A histidine stands near the end of a helix in the target, the NTP pyrophosphohydrolase MazG-like domain-containing protein from Actinomycetes. From this histidine, the site runs back along the helix past glutamates, small residues and leucines to a loop bearing an arginine. The partner is a 78-residue minibinder that meets the site with its second and third helices.

Target sequence: MEHTWATVQRLVAWLDTESRPMTPEVARLLRVLKISEEAGEVAEAIHGVMGGNPRKGAGHTWADVERELCDVILTAMVALASLTPDARKRFEEHVAYVADRSLG

Starting binder sequence: MTDEELKEAKELLKQAPNDDILIVSVARMLKKAIKRFENVREFRAEKGSSEEIDALYYFVADNARGFYLILKYLKKQQ

All structures and binding changes here are computed by structure prediction, and none is measured. Replacements are always in the binder, and each design is built on and compared with the working design, the best one up to that point.

Lys35→Gln/Arg36→Asp is predicted to bind more weakly than the starting design. In helix 2, Arg36 forms a salt bridge with target Glu44 and a hydrogen bond to the backbone of target Gly40. Asp36 pairs with target Arg55 but puts a negative charge beside Glu44, a likely cost. Gln35 touches Arg55, where lysine had no steady partner. Neither replacement is kept.

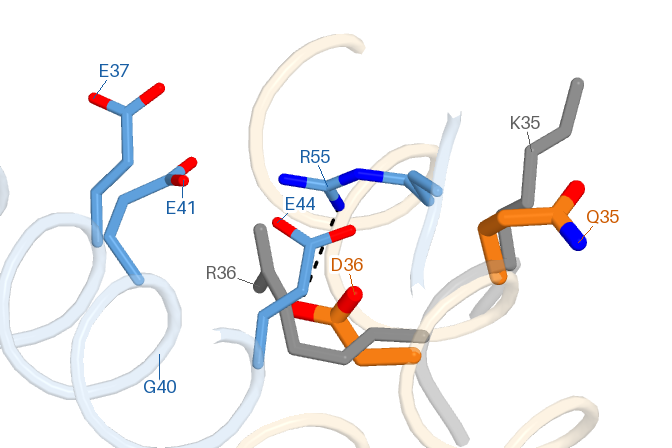
Lys35→Gln/Arg36→Asp near target Gly40, Glu44 and Arg55, with old side chains gray, new ones orange and target residues blue. Dashes in these pictures mark polar contacts in a single prediction; the description keeps to bonds found in a majority of the models.

If the binder undergoes Lys32→Glu/Ile53→Met, its complex is predicted to form about as readily. Glu32 turns the salt bridges with target Glu37 and Glu41 into like-charge encounters, while Met53, in helix 3, meets target Met50 as isoleucine did. New packing by binder Phe43 and Leu56 may offset the charge reversal. The starting design stays.

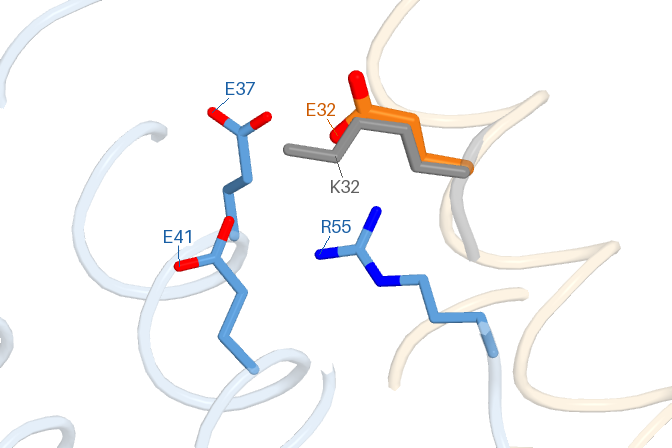
Lys32→Glu near target Glu37, Glu41 and Arg55.

As a variant of the working design, Lys35→Arg/Val40→Tyr is a stronger predicted binder. Arg35 gains a salt bridge with target Glu44, despite lying near target Arg55. Val40 reached only target His47, whereas the larger tyrosine ring also covers Met50. Either gain could be responsible, and both replacements are carried forward.

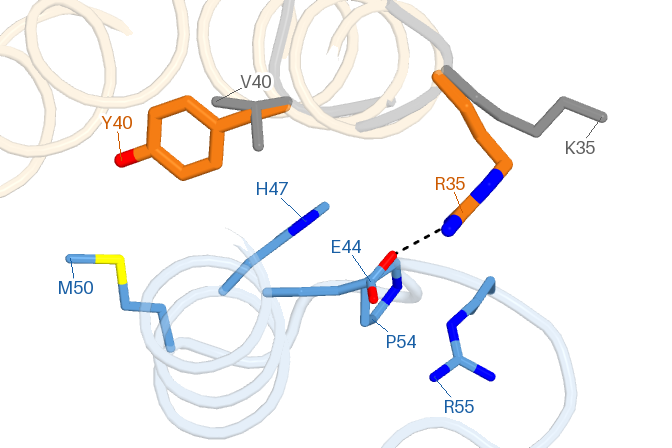
Lys35→Arg/Val40→Tyr with target Glu44, His47, Met50 and Arg55.

Tyr40→Val/Asp62→Thr comes out weaker than the working design in the prediction. Valine keeps target His47 but falls short of Met50, and position 62 has no steady target contact with either side chain. The smaller residue at 40 is the likelier cause, although an indirect effect of Thr62 remains possible. Tyr40 and Asp62 stay.

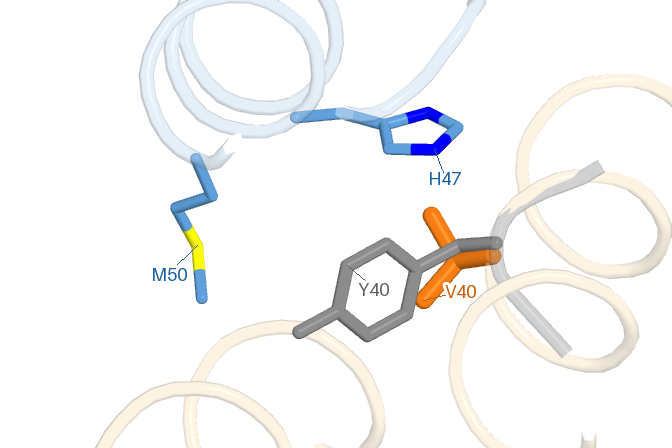
Tyr40→Val beside target His47 and Met50.

With Met29→Tyr/Gly66→Asn, the complex is expected to form more readily. Met29 touches target Leu33 alone, while tyrosine extends across Leu33, Lys34 and Glu37, plausibly because a flat ring suits the carbon stems of charged side chains. Position 66 has no steady contact before or after. Binder Arg36 also gains a salt bridge with target Glu37, and binder Asn63 a hydrogen bond to target Ser36. This becomes the working design.

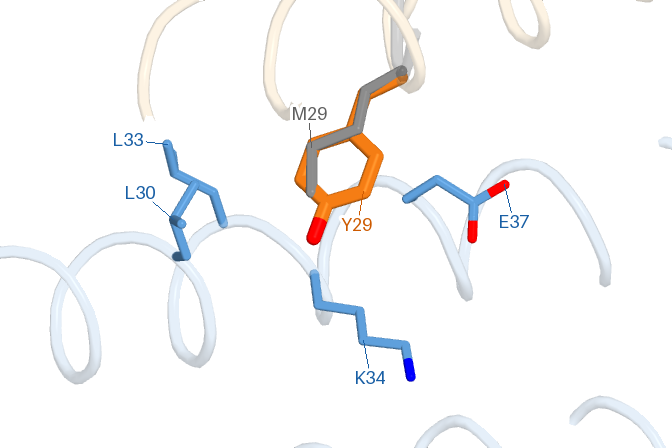
Met29→Tyr with target Leu33, Lys34 and Glu37.

The variant Phe59→Gln/Phe67→His is predicted to be a far weaker binder. In helix 3, Phe59 lies over target Ala39 and Ala43, and Phe67 over target Ser36 and Glu37. Gln59 loses its hold, and His67 retains only Ser36. Small target side chains probably leave room that large nonpolar rings fill well. Both phenylalanines remain.

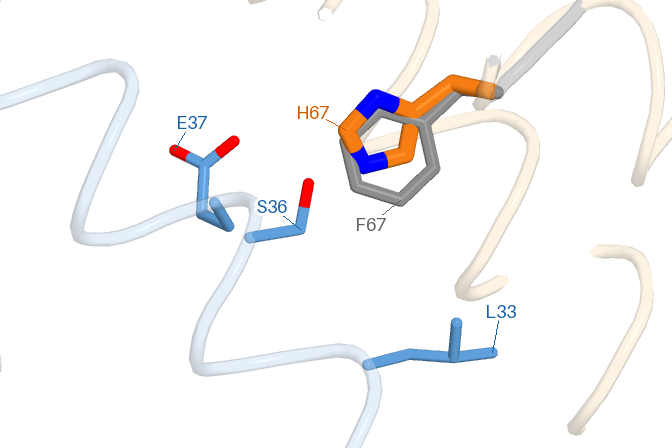
Phe67→His near target Leu33, Ser36 and Glu37.

Ser25→Asp/Asn39→Ala is roughly equivalent to the working design in computed binding. Asp25 stays against target Leu30 and adds a salt bridge with target Arg20. Ala39 still touches target Pro54 but cannot make the asparagine's hydrogen bond to its backbone. These changes may cancel, or both may matter little. The pair is not adopted.

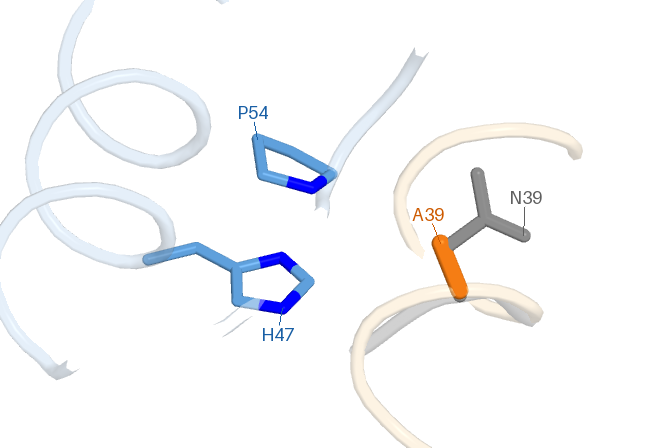
Asn39→Ala near target His47 and Pro54.

If the binder takes Ser25→Asp/Arg28→Asp, the complex should, by prediction, form about as readily. Asp25 again pairs with target Arg20. Arg28, which initially bridged to target Glu37, has no steady partner by now, and neither does Asp28. Binder Lys32 loses its own bridge to Glu37. The Arg20 pairing again brings no net gain, and the working design stands.

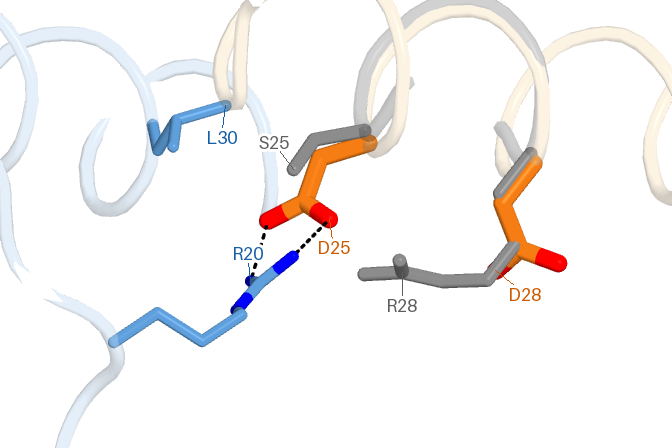
Ser25→Asp/Arg28→Asp near target Arg20 and Leu30.

As a variant of the working design, Leu22→Gln/Phe43→Leu is a much weaker binder in the model. Polar Gln22 leaves target Leu29 and Leu30 for Val26. Phe43 spans target His47, Met50 and Gly52, but leucine reaches only His47, and binder Tyr40 also comes off Met50. Nonpolar contact shrinks at both ends of helix 2, so either replacement could be costly. Both are dropped.

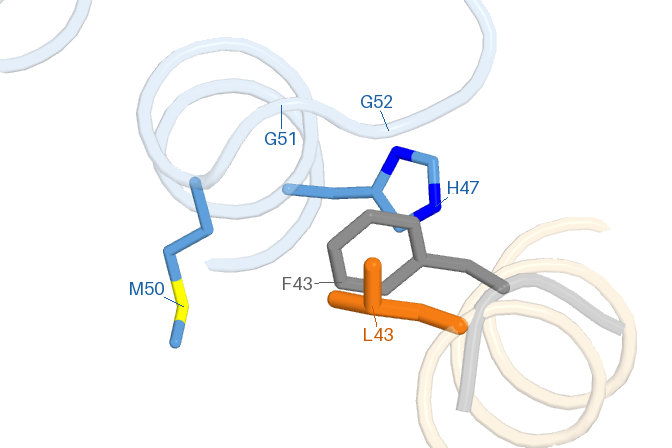
Phe43→Leu with target His47, Met50 and Gly52.

Ile21→Val/Phe43→Thr is predicted to be far weaker than the working design. Val21 preserves the isoleucine's contacts with target Arg20 and Met22. Thr43 touches and hydrogen-bonds to target His47 but gives up Met50 and Gly52, and binder Tyr40 again loses Met50. This points toward the missing ring, without clearing the valine. Neither is retained.

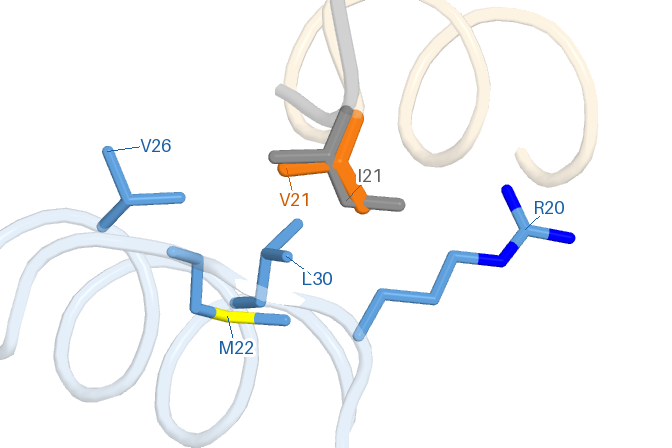
Ile21→Val beside target Arg20 and Met22.

After Tyr29→Met/Tyr40→Val, the modelled complex forms less readily. Met29 keeps only target Leu33 and Val40 only target His47, and the Glu37 bridge and Ser36 hydrogen bond that arrived with Tyr29 disappear. Binder Arg28 and Lys32 find salt bridges, apparently too little compensation. The tyrosines stay, their separate contributions unresolved.

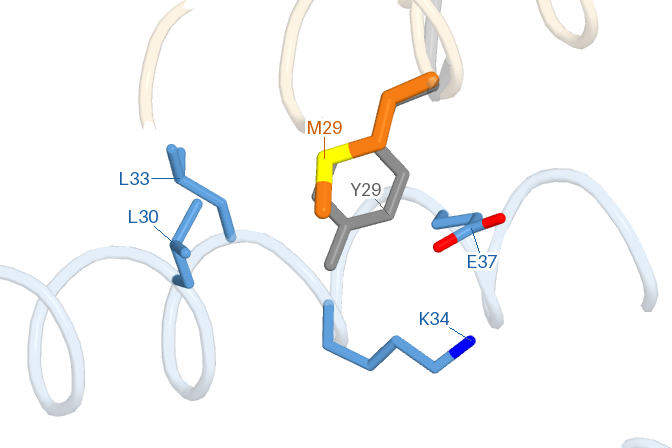
Tyr29→Met with target Leu33, Lys34 and Glu37.

The variant Arg36→Val/Phe67→Met is expected to bind far more weakly. In the working design, Arg36 bridges to target Glu37, Glu41 and Glu44 and hydrogen-bonds to the Gly40 backbone. Short, uncharged valine merely rests against Glu44. Met67 only grazes target Leu33 and Ser36, where the ring sat against Ser36 and Glu37. Both losses plausibly count, and the pair is set aside.

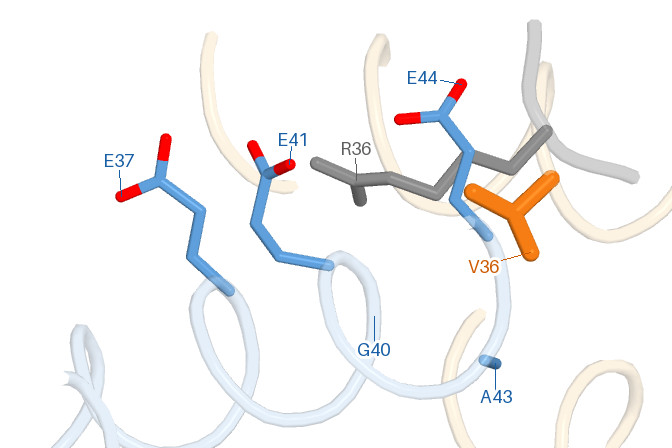
Arg36→Val near target Glu37, Gly40, Glu41 and Glu44.

Against the working design, Arg35→Glu/Asn39→Tyr is weaker in predicted binding. Glu35 forfeits the salt bridge with target Glu44 and only brushes target Arg55, despite their opposite charges. Tyr39 leans on Arg55 in place of the hydrogen bond to target Pro54. Turning toward Arg55 seems a poor exchange, and neither replacement is kept.

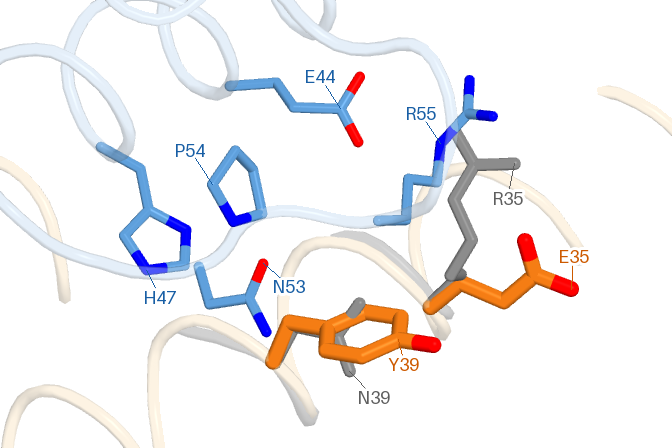
Arg35→Glu/Asn39→Tyr near target Glu44, Pro54 and Arg55.

If the binder undergoes Arg35→Lys/Phe43→Met, the complex is predicted to form less readily. Lysine keeps the charge but makes no steady contact, losing target Glu44. Met43 holds target His47 and Met50 but not Gly52, and binder Tyr40 slips off Met50. The decline is smaller than with leucine or threonine at 43, perhaps because methionine covers more, though the accompanying replacements differ. The working design is unchanged.

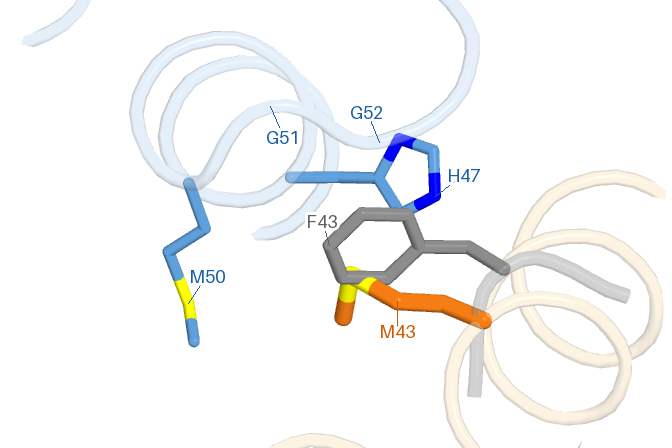
Phe43→Met with target His47, Met50 and Gly52.

As a variant of the working design, Arg36→His/Phe67→Ser is a far weaker predicted binder. His36 touches target Ala43, Glu44 and His47, hydrogen-bonding to the last, but makes none of the arginine's salt bridges. Ser67 has no steady contact, and binder Asn63 loses its bond to the backbone of target Ser36. The middle of the interface appears to loosen, and both replacements are discarded.

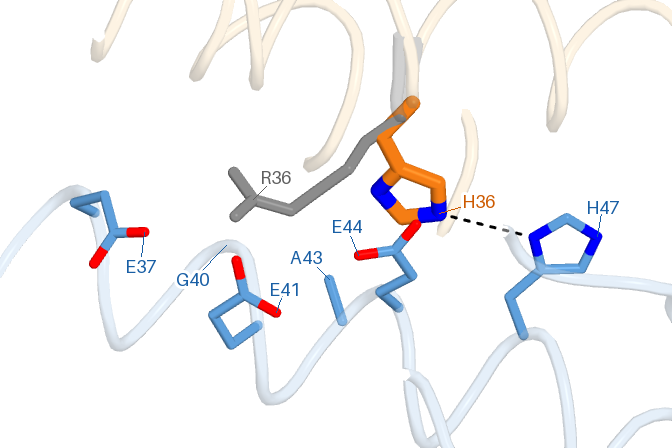
Arg36→His near target Glu37, Ala43, Glu44 and His47.

Pro17→Glu/Asn39→Ala is stronger than the working design in computed binding. Loop position 17 has no steady target contact either way, and Ala39 trades the bond to target Pro54 for a slight touch on His47. Binder Tyr29 gains a hydrogen bond to the backbone of target Leu30, but binder Lys32 and Arg36 lose salt bridges. The contacts do not explain the gain. Since Ala39 gave no net benefit alongside Asp25, Glu17 may act indirectly. Both replacements are carried forward.

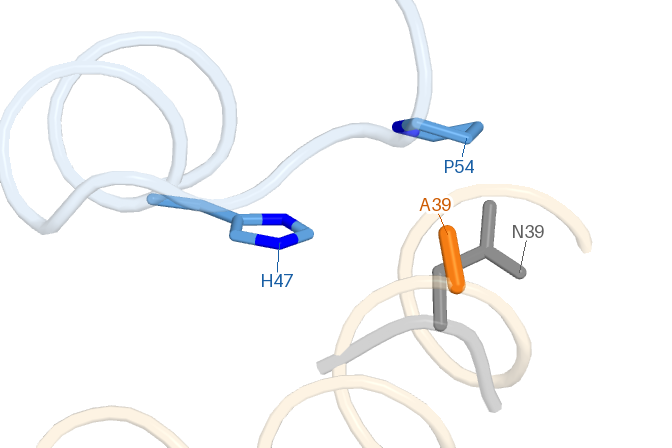
Asn39→Ala beside target His47 and Pro54.

With Ile21→Glu/Phe43→Tyr, the complex is expected to form much less readily. Glu21 leaves target Arg20 and Met22 and scarcely reaches Pro21. Tyr43 keeps the phenylalanine's contacts and adds a hydrogen bond to the backbone of target Met50, although binder Leu56 loses that residue. Lost nonpolar contact at 21 is the more evident explanation, but the tyrosine is not tested alone. Neither is adopted.

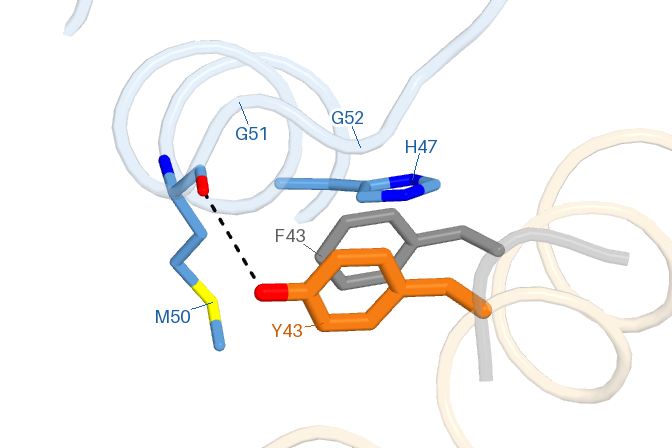
Phe43→Tyr with target His47, Met50 and Gly52.

The variant Ile21→Arg/Val24→Ile is a much weaker binder by prediction. Arg21 lies against target Pro21 and Met22 but loses Arg20, and Ile24 lacks even the valine's faint contact with Arg20. Binder Arg36 regains bridges to target Glu41 and Glu44, as in the preceding design, without rescuing either. Charge of either sign seems ill suited to position 21, and this pair is also dropped.

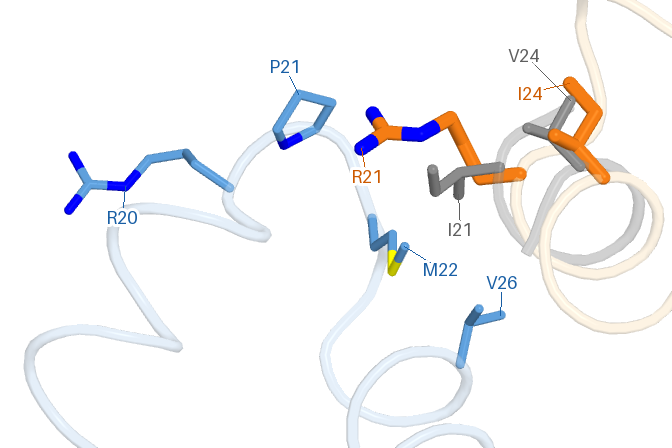
Ile21→Arg/Val24→Ile near target Arg20, Pro21 and Met22.

The best design overall carries Pro17→Glu/Met29→Tyr/Lys35→Arg/Asn39→Ala/Val40→Tyr/Gly66→Asn. It is predicted to bind far better than the starting design, with a confidently modelled interface.

Final binder sequence: MTDEELKEAKELLKQAENDDILIVSVARYLKKAIRRFEAYREFRAEKGSSEEIDALYYFVADNARNFYLILKYLKKQQ

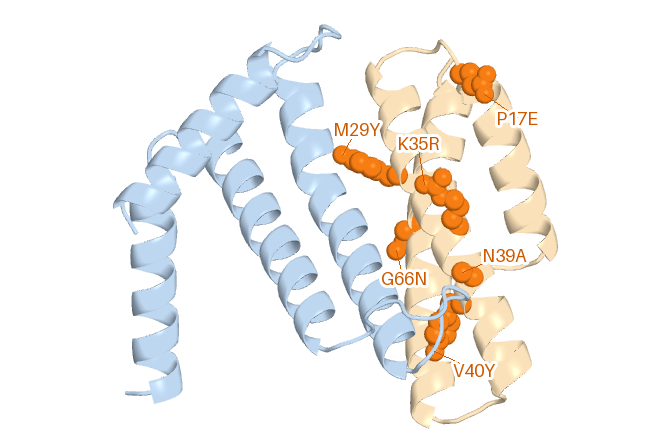
The final complex, with the target pale blue, the binder pale orange and side chains that differ from the start as orange spheres.

The predictions favor broad nonpolar coverage with positive charge in the middle, though paired replacements leave each position's share an inference. At one end, binder Ile21 and Leu22 supply aliphatic contact with target Arg20, Met22, Val26 and Leu30, and Tyr29 spans target Leu33, Lys34 and Glu37. At the other, the binder's Tyr40 and Phe43 rings cover target His47 and Met50, with Leu56 alongside. Between them, binder Arg36 reaches the target's glutamates and Gly40 backbone, Asn63 hydrogen-bonds to target Ser36, and Phe59 and Phe67 lie over the small side chains of target Ala39, Ala43 and Ser36.

The predictions disfavor replacing those rings with smaller or flexible side chains, putting charged or polar residues at binder positions 21 and 22, and giving up arginine at 35 or 36. Binder positions 25, 28 and 32 appear more tolerant, and an added salt bridge or hydrogen bond seems unlikely to make up for lost packing.